# Side-chain preferences of a minibinder against adenylyl-sulfate kinase

A tyrosine stands out among the threonines, aliphatic side chains and charged residues on one largely helical face of adenylyl-sulfate kinase from Bacteroidota. This enzyme is the target for a series of variants of a 76-residue minibinder.

Target sequence: MALIIQMTGLSGSGKTTLSKMLKTTLGEDSYRVALVDGDTYRATLCKDLGFSKADRIENIRRLGVVAVELSKEHDIVIIAAINPYEEGRNILLKYNSQLIYIKCDLQTLIERDPKGLYKRALLPEGQSGRIDQFTGISDVFEIPQEPAITIDTANTSVEECIAQLKVFILKYMNCKNNEFFATN

Starting binder: MLQLEFETDFGSAYARLDEEDPGNIIIGFIDVKFPGEEYSELIVVSVQLDPDKEYTEEELKELVKEKLKKKVKEKQ

This is the structural model for those sequences.
């Protein structure tokens, strides 16, 4: 059975970078890894969805359906999305997913602002170019209460983040195999 | 990454193929409103491709369309 991972975190926290590097690194160990990146599906699968709480939860539900389909042909499926609500995370937990919190404090995200989005989200209300309904600024991000692992990208290099994630993933994969054999 | 958009009898469908994925799997999806239902349902399928065959875009669309059609009929 495939391991399904859900990565949650604010925009700019490093979800896309880490998930792509995990795919490469685990692929070198002969794992088949699929990525389900929420941003890439916004233009197709989730084109009809806005940024209300209900729409953000429906977005996650749809990504989960794709992940389950991909899990038929992969060892690991990684869902990378902001996924700001516990309700959305709970949908994915029903597929026995592992919740990874990609943490980066808001001040660091604003200073780094790798996509220029935080600058726009912080523009005065009504000003041209402002992004409304921006998670972490004008919309809620609920801090995960019991993630399987938290990765702090503000204070940890990308290389160390990957090392921690790889240890976590391989430990889970080894533990899963041992439980299978132990039931004999 | 190859992305395709095409029309079916059930609405607009999409297909995605990660050309770097050694599994050679194309994912197809469509949002379908079934008769008598108030809300639509997301249908997702996968098609295993022959790694030794080159497919045209039209061939890929037809493979995905046929698998979507079958799954839609199973859900009525």

All structures and outcomes described here are computed predictions, with no affinity measurements behind them. Each candidate is compared with the parent sequence, the best design up to that point, and its edits are carried forward only where stated.

## F29N

Binder Phe29 lies on the third strand. It has no assignable contacts, because the starting design cannot be placed reliably on the target. Relative to the parent sequence, F29N weakens the predicted association. The placement remains uncertain, so the loss of aromatic surface is only a possible cause.

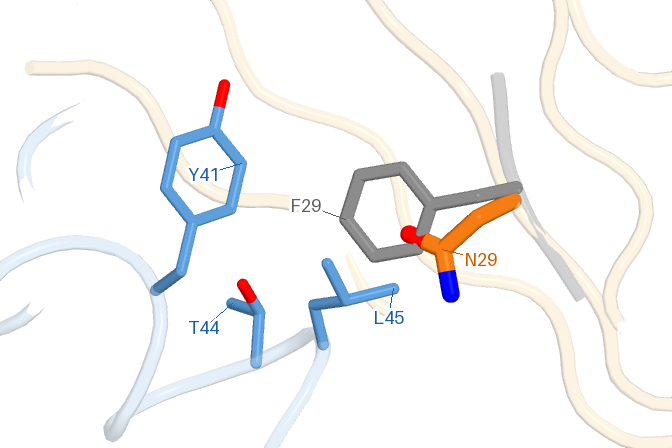
F29N beside target Tyr41, Thr44 and Leu45, with the old side chain in gray, the new one in orange and target residues in blue. Each close-up shows one of several predicted models, with close polar atoms joined by dashes; the text follows the consensus of the predictions, so the two can differ.

## D18K

This edit reverses the charge of Asp18, a binder loop residue with no established partner. The variant is predicted to be less able to bind the target. Lys18 has no dependable contacts that would explain why.

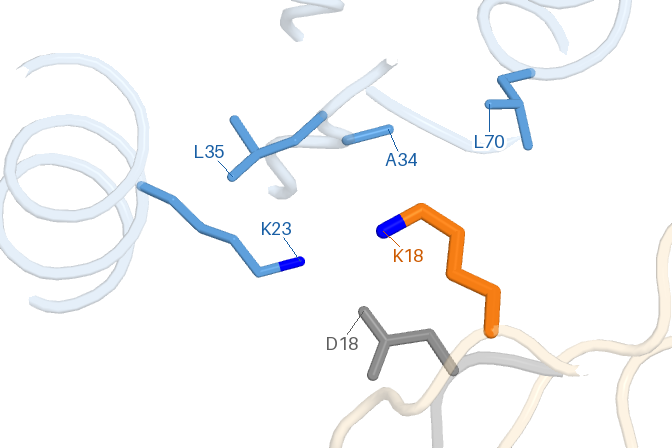
D18K with target Lys23, Ala34, Leu35 and Leu70.

## Q3S

Gln3, on the binder's first strand and likewise without a known partner, is shortened to serine. In the model, this is probably a neutral change. One polar side chain replaces another, and the complex stays unresolved.

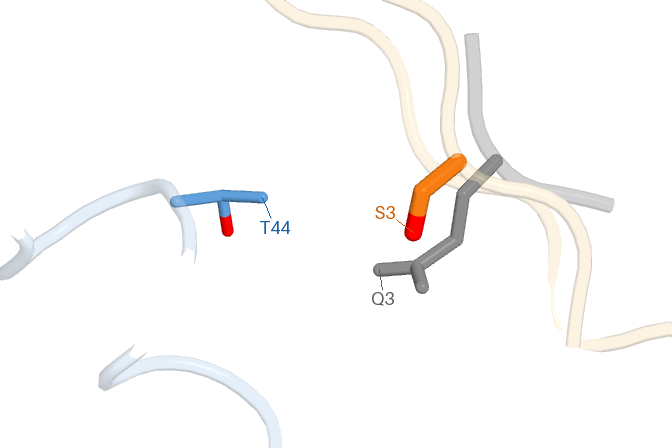
Q3S with target Thr44.

## L42R+S46K

Leu42 and Ser46, on the binder's fourth strand, have no defined contacts yet, and both become positively charged. The predicted result is a setback. With the binder's position still unsettled, the cost cannot be traced to either edit.

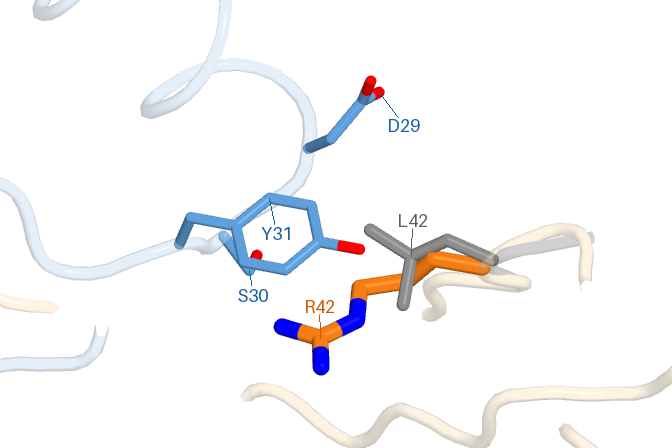
L42R with target Asp29, Ser30 and Tyr31, the old binder superimposed on the new pose.

## F29H+V44M

Histidine replaces binder Phe29 and methionine replaces Val44 on the fourth strand, where contacts are equally undefined. Together they weaken the modelled association. No reliable interface emerges, and either the more polar ring or the longer, flexible chain could be responsible.

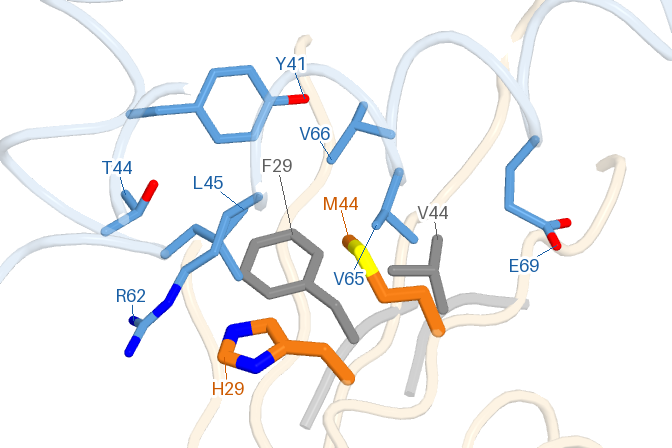
F29H+V44M with target Tyr41, Thr44, Leu45, Arg62, Val65, Val66 and Glu69.

## V44F

Here binder Val44, still without an assigned partner, is enlarged to phenylalanine on its own. The candidate is expected to bind less well. Its placement is doubtful, but the ring may be too bulky for this position.

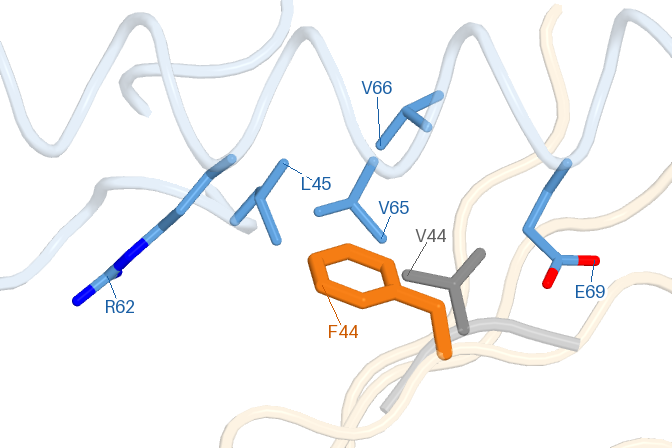
V44F with target Leu45, Arg62, Val65, Val66 and Glu69.

## I27H+L42W

Rings replace two aliphatic binder residues of unknown contact, Ile27 on the third strand and Leu42 on the fourth. By prediction, this is probably a worse binder. The complex is too uncertain to suggest a structural reason.

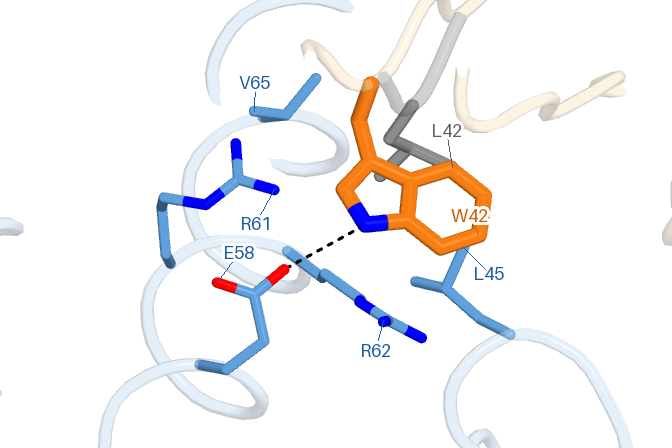
L42W with target Leu45, Glu58, Arg61, Arg62 and Val65.

## D21E

Binder Asp21, a loop residue with no settled contacts, gains a methylene group. The computed outcome is neutral. This is plausible for an edit that preserves charge, and the binder still lacks a definite orientation.

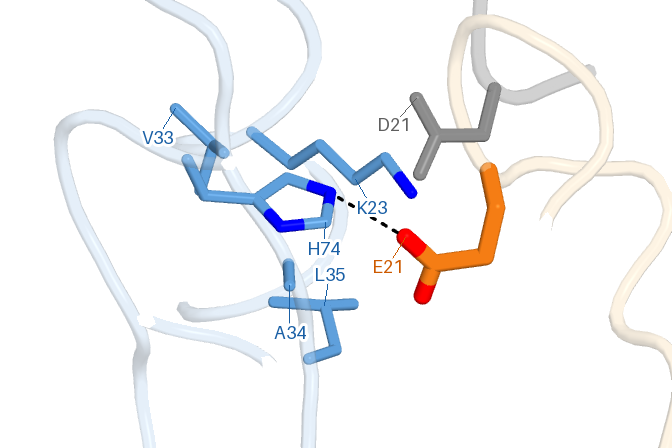
D21E with target Lys23, Val33, Ala34, Leu35 and His74.

## R16K+F29D

Arg16, on the binder's second strand, becomes lysine while Phe29 becomes aspartate. Neither original residue has a firm partner. The pair weakens the predicted association and leaves the interface undefined. The result resembles that of F29N, although the lysine may also contribute.

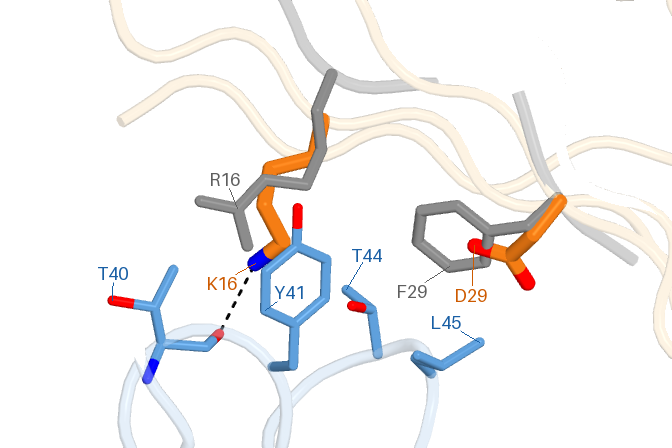
R16K+F29D with target Thr40, Tyr41, Thr44 and Leu45.

## R16F

Binder Arg16, whose contacts remain unknown, now trades its charged chain for a phenyl ring. The variant is predicted to be far better able to bind, and it becomes the parent sequence. The binder adopts a well-defined position, with Phe16 against target Tyr41 and Thr44. The ring probably suits the tyrosine ring and threonine methyl group, where a charged side chain would be costly to bury.

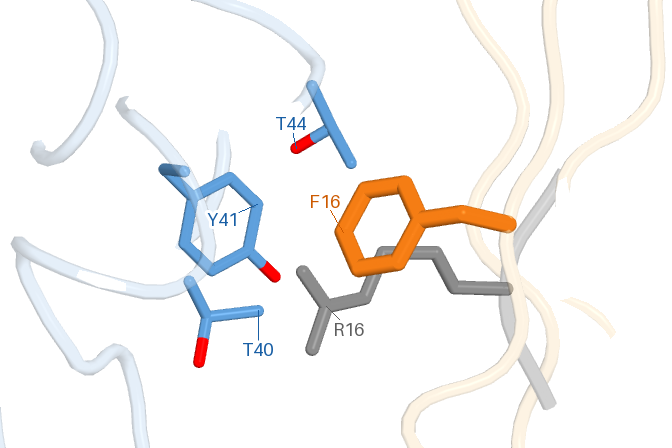
R16F with target Thr40, Tyr41 and Thr44.

## V44W

Binder Val44 now rests against Val65, Val66 and Glu69 of a target helix. Substituting tryptophan gives what is probably a far worse binder in the model. The defined placement is lost, suggesting that an indole does not fit where valine lets strand and helix approach closely.

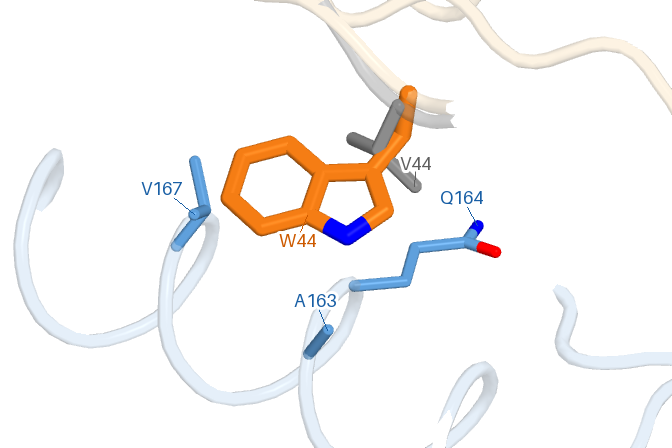
V44W with target Ala163, Gln164 and Val167, the old binder superimposed on the new pose.

## F29W

Binder Phe29, which touches target Leu45, is enlarged to tryptophan. The prediction is an improvement, and the edit is carried forward. Trp29 keeps Leu45 and also reaches target Thr44, while binder Phe16 gains contact with target Thr40. The broader ring appears to cover this target loop more fully.

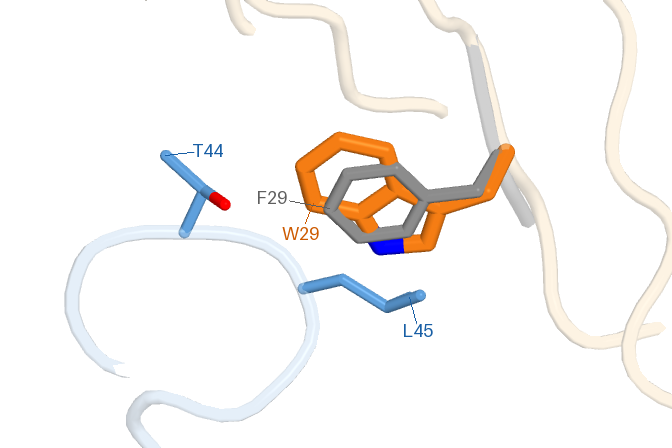
F29W with target Thr44 and Leu45.

## F16M+L42R

Binder Phe16 lies against target Thr40, Tyr41 and Thr44, and binder Leu42 against target Leu45 and Arg62. Replacing them with methionine and arginine, respectively, greatly weakens the predicted association.

Met16 no longer reaches Thr40. Arg42 forms a hydrogen bond to the Leu45 backbone but brings its positive charge close to Arg62. Binder Met1 also loses target Thr44, and binder Val44 loses target Val66 and Glu69. Repulsion and reduced packing are both plausible causes, and this candidate cannot separate them.

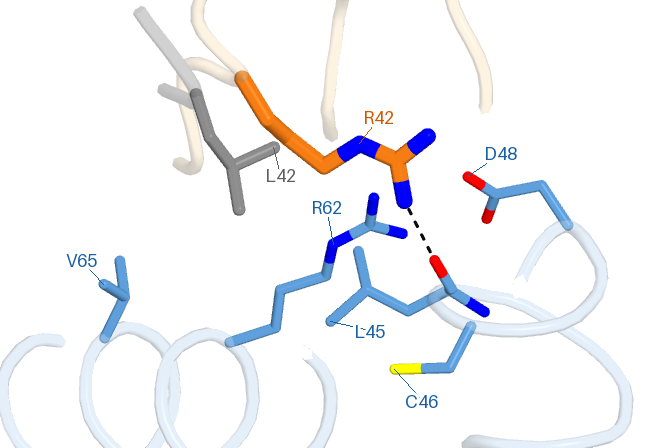
L42R with target Leu45, Cys46, Asp48, Arg62 and Val65.

## V44W+S46V

Tryptophan again replaces binder Val44, beside target Val65, Val66 and Glu69. Valine replaces binder Ser46, which touches Glu69 and makes both backbone and side-chain hydrogen bonds to it. The variant is expected to be less able to bind.

The binder shifts, placing Trp44 against target Leu45, Arg62 and Val65, and Val46 against Val66 and Glu69 without the hydrogen bonds. Binder Asp21 gains contacts with target Lys23 and Leu35, but binder Met1, Ile27 and Leu42 lose target Thr44, Leu70 and Leu45, respectively. Crowding and lost hydrogen bonding may both matter. The penalty is milder than for V44W alone, but the parent sequence has changed, so S46V cannot be credited.

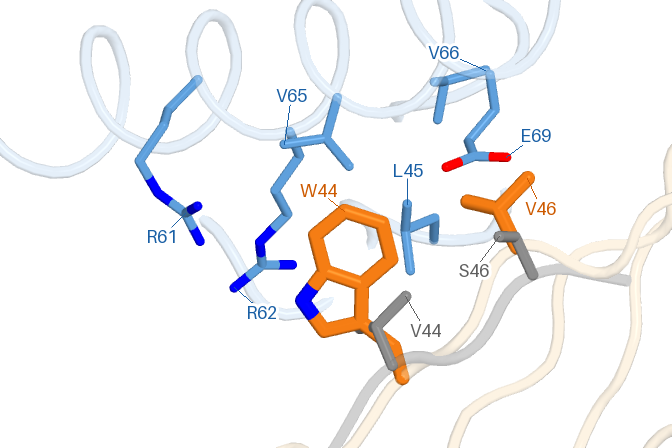
V44W+S46V with target Leu45, Arg61, Arg62, Val65, Val66 and Glu69, the old binder superimposed on the new pose.

## W29I

Binder Trp29, spanning target Thr44 and Leu45, becomes isoleucine. As modelled, this is probably a far worse binder. Ile29 retains only Leu45 and the binder moves, so that its Met1 and Gln3 leave Thr44 and its Phe16 leaves Thr40.

Binder Tyr14 now meets Thr44, and binder Glu5 and Asp18 form salt bridges with target Lys47 and Lys23, apparently without compensating. Hydrophobicity alone seems insufficient at position 29, where a broad, largely nonpolar ring fares best.

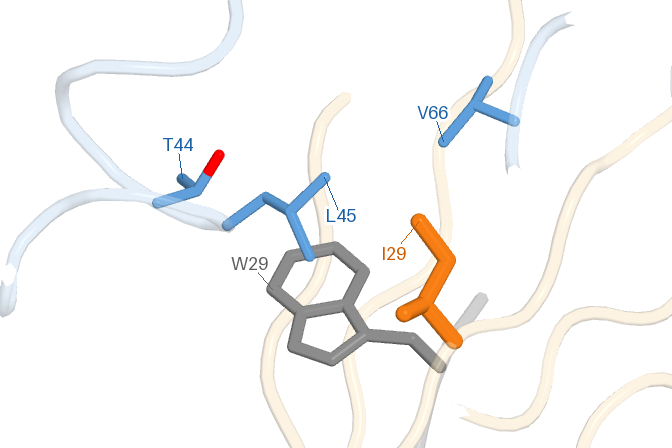
W29I with target Thr44, Leu45 and Val66.

## F16N

Asparagine replaces binder Phe16, the ring adjoining target Thr40, Tyr41 and Thr44. The computed result is a large setback. Asn16 touches only Thr44, and binder Ile25 parts from target Leu70. A small polar amide presumably cannot supply the nonpolar surface that this patch favors.

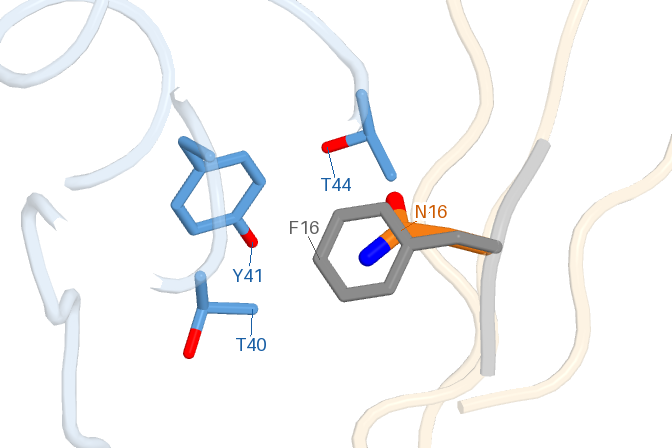
F16N with target Thr40, Tyr41 and Thr44.

## Q3Y

Binder Gln3, in contact with target Thr44, becomes tyrosine. Relative to the parent sequence, the predicted association is essentially unaltered. Tyr3 touches the same threonine, while binder Ile25 loses target Leu70. The ring finds no additional partner, which may explain why it adds little.

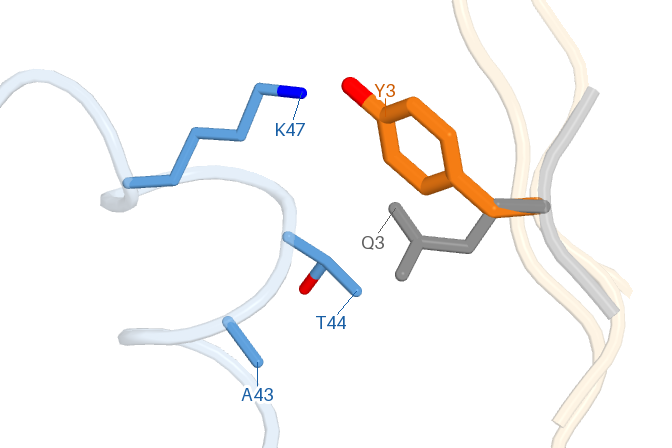
Q3Y with target Ala43, Thr44 and Lys47.

## G23D+K69E

Binder Gly23, a loop residue that only grazes target Lys23, becomes aspartate. Binder Lys69, on the helix and without a persistent target contact, becomes glutamate. The variant is predicted to be better able to bind, and both edits are kept.

Asp23 forms a salt bridge with target Lys23, the new glutamate finds no stable partner, and binder Ile25 loses target Leu70. The salt bridge is a plausible source of the gain, but neither edit is tested alone, and the charge reversal could act at longer range.

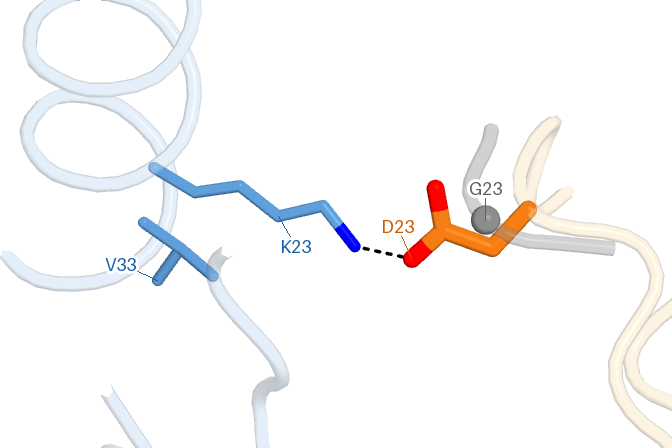
G23D with target Lys23 and Val33.

## R16F+G23D+F29W+K69E

The best design carries these four edits. It is predicted to bind far better than the starting binder, and its interface is modelled with confidence.

Final sequence: MLQLEFETDFGSAYAFLDEEDPDNIIIGWIDVKFPGEEYSELIVVSVQLDPDKEYTEEELKELVKEKLEKKVKEKQ

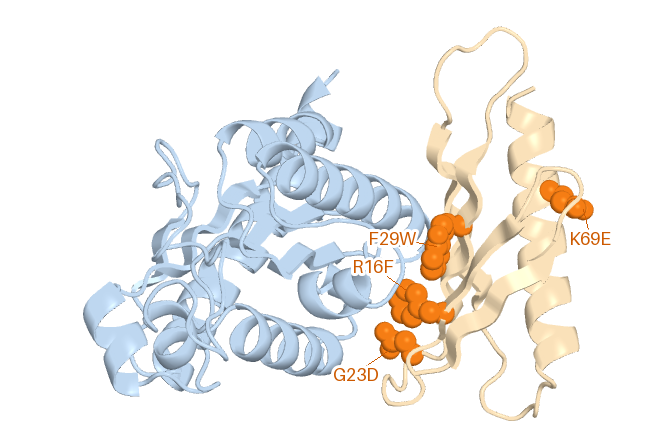
The final complex, with the target in pale blue, the binder in pale orange and side chains that differ from the start as orange spheres.

The predictions chiefly favor two aromatic binder residues: phenylalanine at position 16, against target Thr40, Tyr41 and Thr44, and tryptophan at position 29, over Thr44 and Leu45. Binder Met1 and Gln3 also touch Thr44, although position 3 appears tolerant of change.

Along the fourth strand, the models favor smaller, uncharged side chains. Binder Leu42 meets target Leu45, Arg62 and Val65, binder Val44 fits against Val65, Val66 and Glu69, and binder Ser46 hydrogen-bonds to that glutamate. Complementary charges complete the interface. Binder Asp21 and Asp23 pair with target Lys23, and binder Lys71 pairs with target Glu69 despite lying near target Lys72.

The predictions argue against small or charged replacements for the two aromatic residues and against bulky rings at binder position 44. Less certainly, because the evidence comes from paired edits, they also disfavor a positive charge at position 42 and the loss of hydrogen bonding at position 46.